Redesigning a minibinder against a Sphingomonas helix-turn-helix protein

The target was a helix-turn-helix protein from Sphingomonas: MANSAAMSTRTFVRRFRDATGTSPGTWLTQQRLMIARDLLETTSLSMDRIADAAGIGTATNLRLYFTSHVGVSPSIYRKQFRRETRPTRAALSFQPDQKPSPA

The starting minibinder was: MFFFNLFLSEEQFKELMKLALEVIANSEGEAEEFMKELFKSLSYRFVWHKFKKKGIKITEESYEKAKKKIKAIDKEFEEEVKKKKKKKAQ

Modelled complex:
């Protein structure tokens, strides 16, 4: 019984888009980038390890896909996140002077 | 859309595994490969979340332990896929 219960690629892609609003490939990339983002925020793992753990493959692929979808490199993202989430002395005390913009 | 909800409980992960197996059993080609890759990504997230929830610091060493657990889950999943495909072929 070679019945038609097996789903063709076209039918799968159509149904996936109808249900989620996006293609399967785009959705999967977004899931992988969510994993990478969490690991960048919460660990000091190397870019190679993060790429592997997120299912992206290599650090090169991580940099390419992450920058393309998030707008900054993984390294810059991690640095910015750590800066913004640290308790700041400025938030616990007055601003002792007006520092010039870092420009 | 809130992908953050993919931090899965063990019960939720088991239900997703059952769903993935059902879809794969009725799929071929790109759809089948997509579901395998999706499940692999979810198994990474599941194990990673479990480590995080237990307060295990994620280091190069604990990463290797998580990787071993993920491999075991993926192997079990692939075995179940083979079983489902064989049953359907008969």
């Amino acid at each position: 019984m070679a019945n038609s219960a097996a789903m063709s690629t076209r039918t799968f892609v159509r149904r996936f888009r109808d249900a989620t609003g996006t293609s399967p490939g785009t959705w999967l990339t977004q899931q992988r980038l969510m994993i990478a983002r969490d690991l960048l925020e919460t660990t000091s793992l190397s870019m190679d390890r993060i790429a592997d753990a997120a299912g992206i493959g290599t650090a090169t692929n991580l940099r390419l896909y992450f920058t393309s979808h998030v707008g900054v490199s993984p390294s810059i993202y991690r640095k910015q996140f750590r800066r913004e989430t640290r308790p700041t002395r400025a938030a616990l005390s007055f601003q002792p002077d007006q520092k010039p913009s870092p420009a | 859309m809130f992908f953050f909800n993919l931090f899965l409980s063990e019960e939720q992960f088991k239900e997703l595994m059952k769903l993935a197996l059902e879809v794969i059993a009725n799929s071929e080609g790109e759809a089948e490969e997509f579901m395998k890759e999706l499940f692999k990504s979810l198994s990474y997230r599941f194990v990673w979340h479990k480590f995080k929830k237990k307060g295990i610091k994620i280091t190069e060493e604990s990463y290797e332990k998580a990787k071993k657990k993920i491999k075991a889950i993926d192997k079990e999943f692939e075995e179940e896929v083979k079983k489902k495909k064989k049953k359907k072929a008969q």

Every structure here came from a model, and every effect on binding was predicted from those structures rather than measured.

The first mutant carried V23G in the binder's helix 2 and R45H in helix 3. Predicted affinity rose. R45 had rested on the target's M34, whereas H45 lay against W27, Q31 and I35 and hydrogen-bonded to Q31, a mixed surface that plausibly suited a polar ring. Position 23 had no steady contact either way, but the binder shifted, so neither mutation could claim sole credit. This became the current lead.

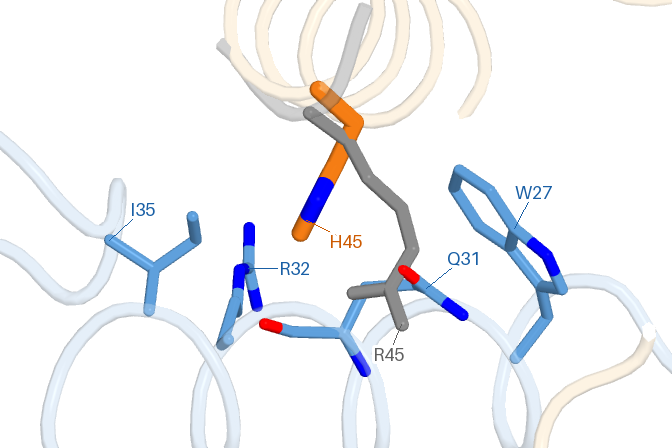
R45H overlaid near target W27, Q31, R32 and I35, with the old side chain gray, the new orange and target residues blue. Each close-up shows one of several predicted models, with close polar atoms joined by dashes; the text goes by what most predictions agree on, which may be fewer bonds.

Next came F13H, L16E and L19Y, all in helix 2, for a predicted loss. L16 had covered the target's F16 and A19, and L19 its M7, F12 and R15. The binder moved, and none of the new residues held a contact. That largely greasy patch probably preferred leucines to charge or extra bulk.

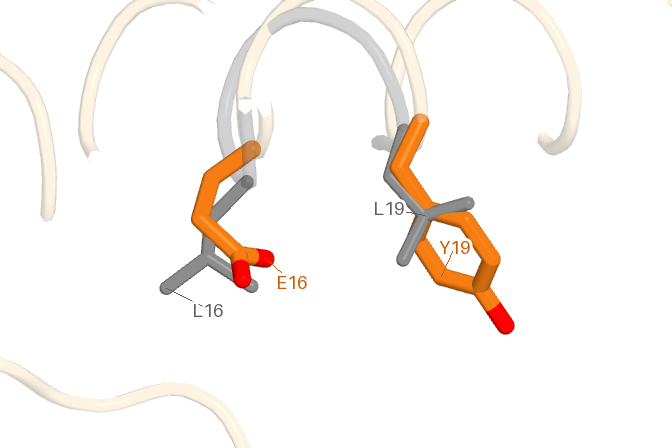
L19Y and L16E, with the old binder laid onto the new pose.

With F4N and N5L in helix 1 and E60P in helix 4, predicted affinity fell. L5 settled on the target's Q31, and P60 kept the contact with its L45. However, the binder repositioned and H45 lost its hydrogen bond, which may have contributed.

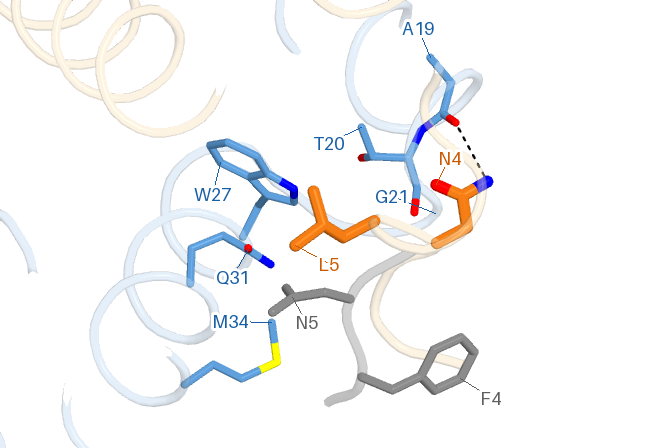
N5L and F4N overlaid near target W27, Q31 and M34.

F4Q, L8E, L38F and K52W together gave a large predicted loss. In the current lead, loop residue L8 touched the target's T20, while on helix 3, K52 paired with its D38 and L38 nestled among its F12, F16, P24 and L28. Crowding that pocket or removing the charge pair might have been responsible, but the mutant could not be placed reliably.

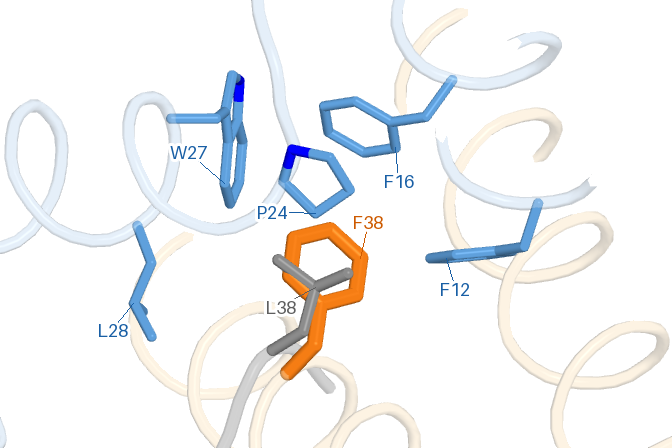
L38F among target F12, F16, P24, W27 and L28.

The mutant with F2L, F3L, K52D and Y63N was expected to be a much weaker binder. Its placement was uncertain. The helix 1 phenylalanines had offered little contact, so suspicion fell on putting an acid opposite the target's D38, and on removing the helix 4 tyrosine from its L45 and A53.

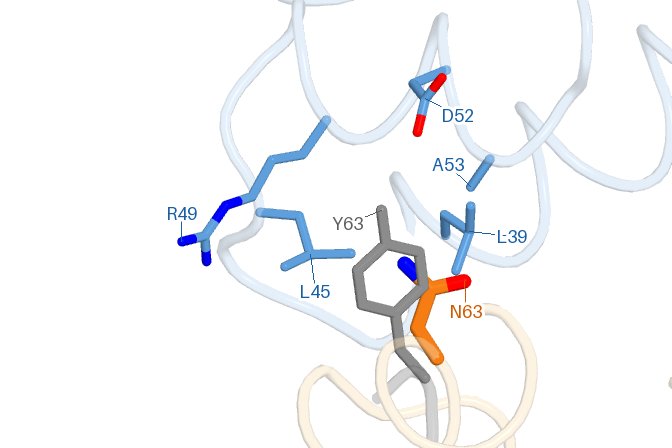
Y63N overlaid near target L45, R49, D52 and A53.

N26S, Y44R and I70W brought a predicted gain. On helix 3, Y44 had only grazed the target's A53; R44 packed against it and engaged D52 through both a salt bridge and a backbone hydrogen bond. On helix 4, W70 reached those same target residues, where I70 had held nothing. Position 26 stayed peripheral. Greater reach and complementary charge probably helped, and all three mutations entered the current lead.

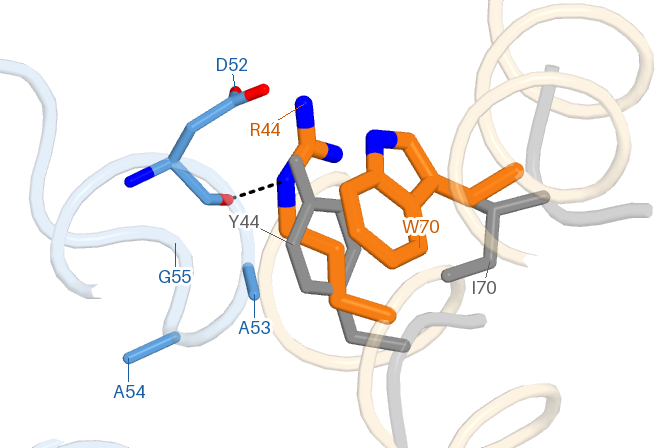
Y44R and I70W beside target D52 and A53.

L38I, H45F and E64Q left predicted affinity about level. I38 still occupied the hydrophobic pocket. F45 gave up the hydrogen bond to the target's Q31 but added packing on M34, and Q64, on helix 4, lost the salt bridge to the target's R49. Either the effects were small or they cancelled. The current lead stayed.

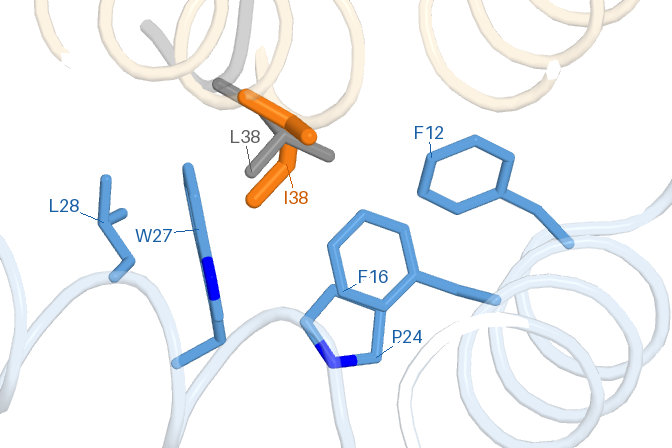
L38I among target F12, F16, P24, W27 and L28.

With R44L and W70N, predicted affinity fell sharply. L44 lay on the target's I35 instead of D52 and A53, N70 held no contact, and the shifted binder also lost the salt bridge from its K67 to the target's D52. This suggested that the grip around that aspartate mattered.

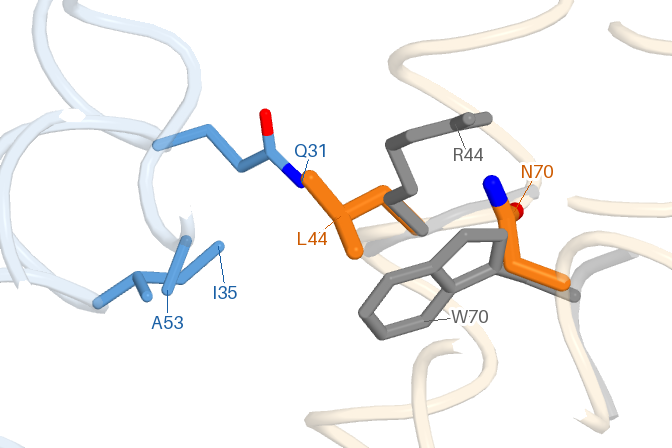
R44L and W70N overlaid near target Q31, I35 and A53.

Combining A20M, M35I and E60P, in helices 2, 3 and 4, produced what was expected to be a stronger binder. Local contacts hardly explained it: M20 merely brushed the target's F12 and F16, I35 stayed on F12, and P60 forfeited a salt bridge to the target's R49. Helix 2 did gain packing on the target's A6 and M7. All three mutations were carried forward.

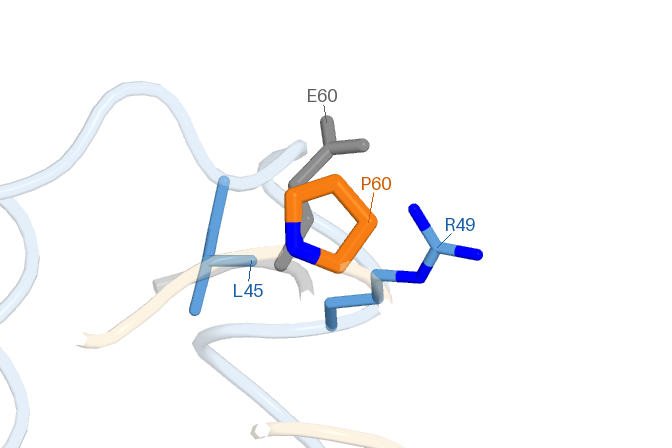
E60P beside target L45 and R49.

E22S, Y63H and E64Q lowered predicted affinity steeply. Positions 22 and 64 lost salt bridges to the target's R15 and R49. H63 still touched the target's L45 and R49, but lacked tyrosine's packing on D52 and A53 and its hydrogen bond to D52. Since E64Q had appeared in a neutral mutant, the other two seemed likelier causes.

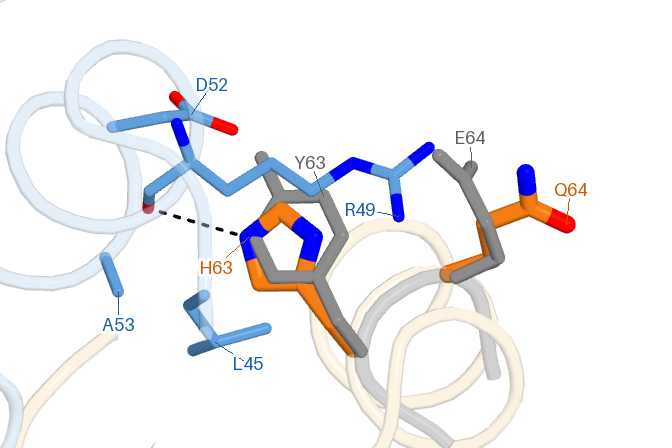
Y63H and E64Q near target L45, R49, D52 and A53.

For L38V and S41D in helix 3, with K88W in helix 4, the predicted loss was large. Valine kept the target's F16 and L28 but lost F12, P24 and W27, perhaps being too short for the pocket. As the binder shifted, D41 left the target's W27 for L28 and a salt bridge with R32, apparently insufficient compensation. W88 made no lasting contact.

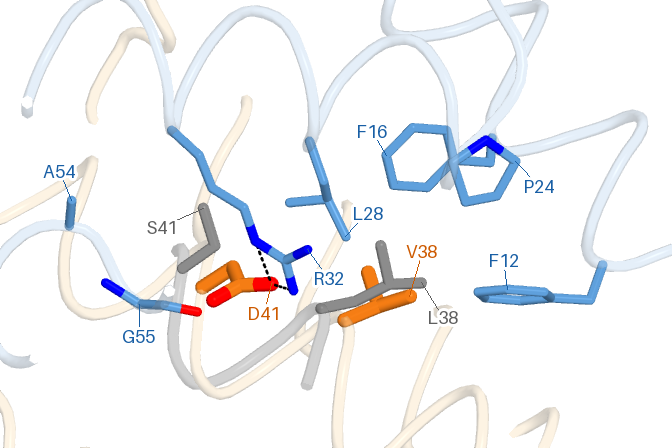
L38V and S41D near target F12, F16, L28 and R32.

F2K and L16T were expected to make a weaker binder. Position 2 had no steady contact before or after. L16 had leaned on the target's T20, which the shorter, more polar threonine only skimmed, again suggesting that helix 2 benefited from hydrophobic reach here.

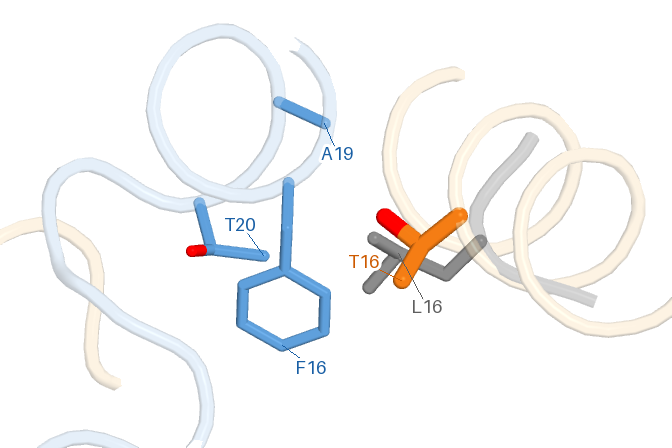
L16T beside target F16, A19 and T20.

Q12K, E22D, W48L and K88L raised predicted affinity. K12, on helix 2, formed a new hydrogen bond to the backbone of the target's A19. Yet D22 lost the bridge to the target's R15, L48 on helix 3 surrendered tryptophan's packing on its I35 and L39, and L88 held nothing. Elsewhere, binder M20 and F34 gained the target's W27 and L28, respectively, so better seating may have outweighed those losses. This became the current lead.

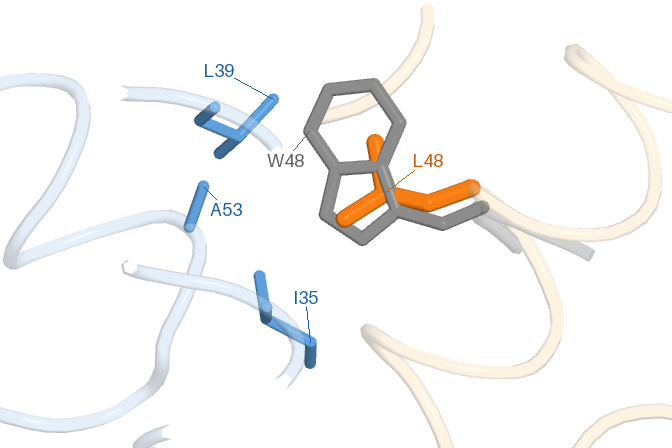
W48L near target I35, L39 and A53.

N5L and E79K made essentially no difference to predicted affinity. L5 lightly touched the target's Q31 and M34, while its neighbour F4 came off M34. Position 79, on helix 4, remained without a partner. Neither mutation was kept.

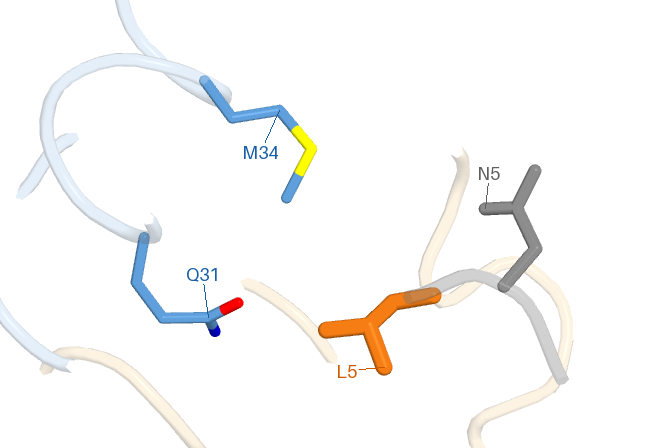
N5L beside target Q31 and M34.

Then came M20F, F34M, L38A and L42E, and predicted affinity dropped heavily. The original residues, on helices 2 and 3, had together covered the target's F12, F16, P24, G25, W27 and L28. No trustworthy arrangement emerged, but shrinking position 38 and adding charge at 42 would plausibly disrupt that hydrophobic cluster.

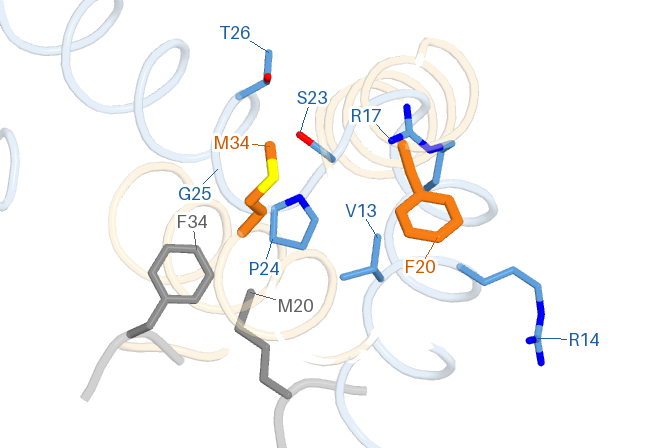
M20F and F34M overlaid near target R17, P24 and G25.

E37Y and R44S, both on helix 3, were expected to yield a far weaker binder. Y37 traded a salt bridge with the target's R32 for a glancing touch on L28. S44 hydrogen-bonded to the backbone of the target's A53 but let go of D52. Two charge pairs vanished together, and either could have mattered.

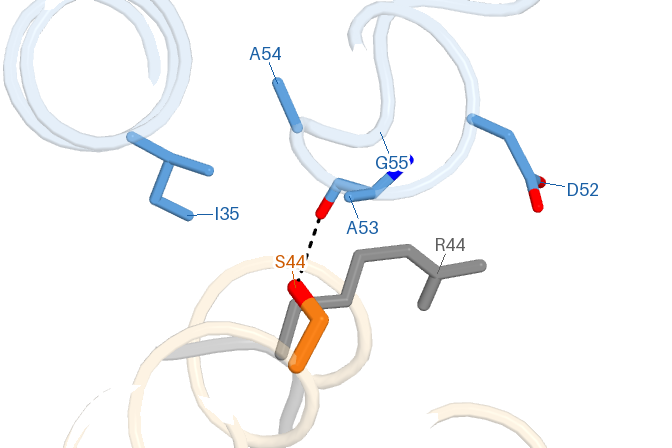
R44S near target I35, D52 and A53.

K52R, I58V and W70R led to a large predicted loss. R52 no longer paired with the target's D38. In the shifted complex, R70 left the target's A53 to bridge D38 and E41, close to the like charge of R37. Loop residue V58 touched the target's T42 instead of L39, T43 and L45. New salt bridges apparently could not replace the old fit.

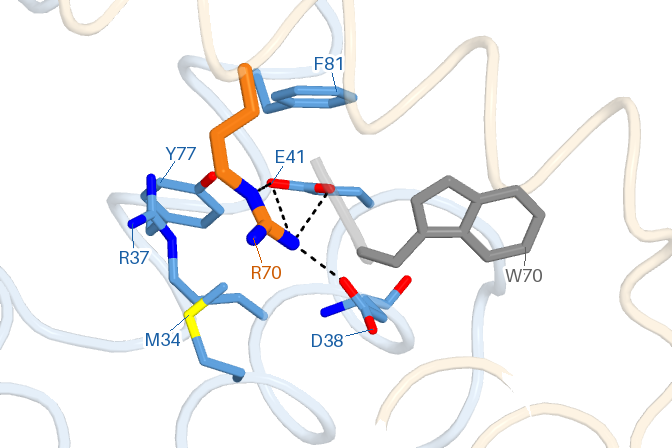
W70R overlaid near target R37, D38 and E41.

With F4N, N5L and K85R, predicted affinity held roughly steady. N4 loosened the packing on the target's M34, L5 just reached it, and position 85 on helix 4 stayed unengaged. Helix 1 seemed tolerant in this background, and the current lead was retained.

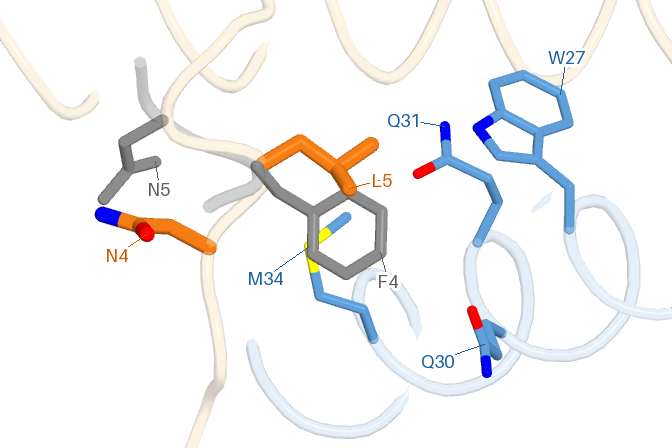
F4N and N5L near target W27, Q30, Q31 and M34.

F4H, L42E, R44M and Y63V sent predicted affinity far down. L42 had covered the target's W27, while R44 and Y63 had both held its D52. The model could not settle on a placement, but methionine and valine side chains cannot supply those polar bonds, and glutamate probably suited the aromatic surface poorly.

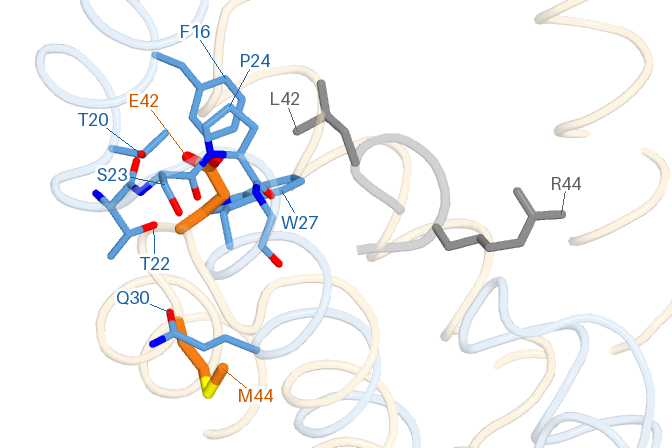
R44M and L42E overlaid near target F16, P24 and W27.

The best design overall carried Q12K, A20M, E22D, V23G, N26S, M35I, Y44R, R45H, W48L, E60P, I70W and K88L, and was expected to be a much stronger binder than the start.

Its sequence was: MFFFNLFLSEEKFKELMKLMLDGIASSEGEAEEFIKELFKSLSRHFVLHKFKKKGIKITPESYEKAKKKWKAIDKEFEEEVKKKKKKLAQ

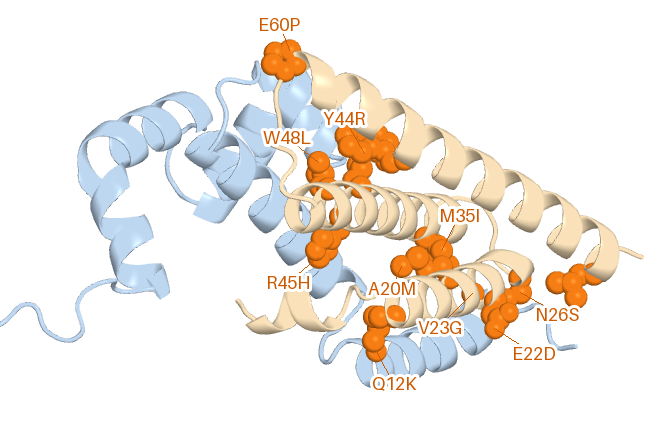
The final complex, with the target pale blue, the binder pale orange and mutated side chains as orange spheres.

So what did this target want? The predictions favored hydrophobic binder residues at 16, 19, 20, 34, 35, 38 and 42, covering the patch around the target's F12, F16, W27 and L28, with leucine or isoleucine at 38. They also favored a ring at binder position 45 against the target's Q31, and retained isoleucine at 58 against its L39 and L45.

Around the target's D52 and A53, they favored the binder's R44, Y63, K67 and W70, combining positive charge, a hydroxyl and aromatic packing. Binder E37 and K52 complemented the target's R32 and D38. Because mutations came in groups, these assignments remained inferences, but the predictions argued against small or acidic residues in the hydrophobic cluster, and against loosening the hold on the target's D52.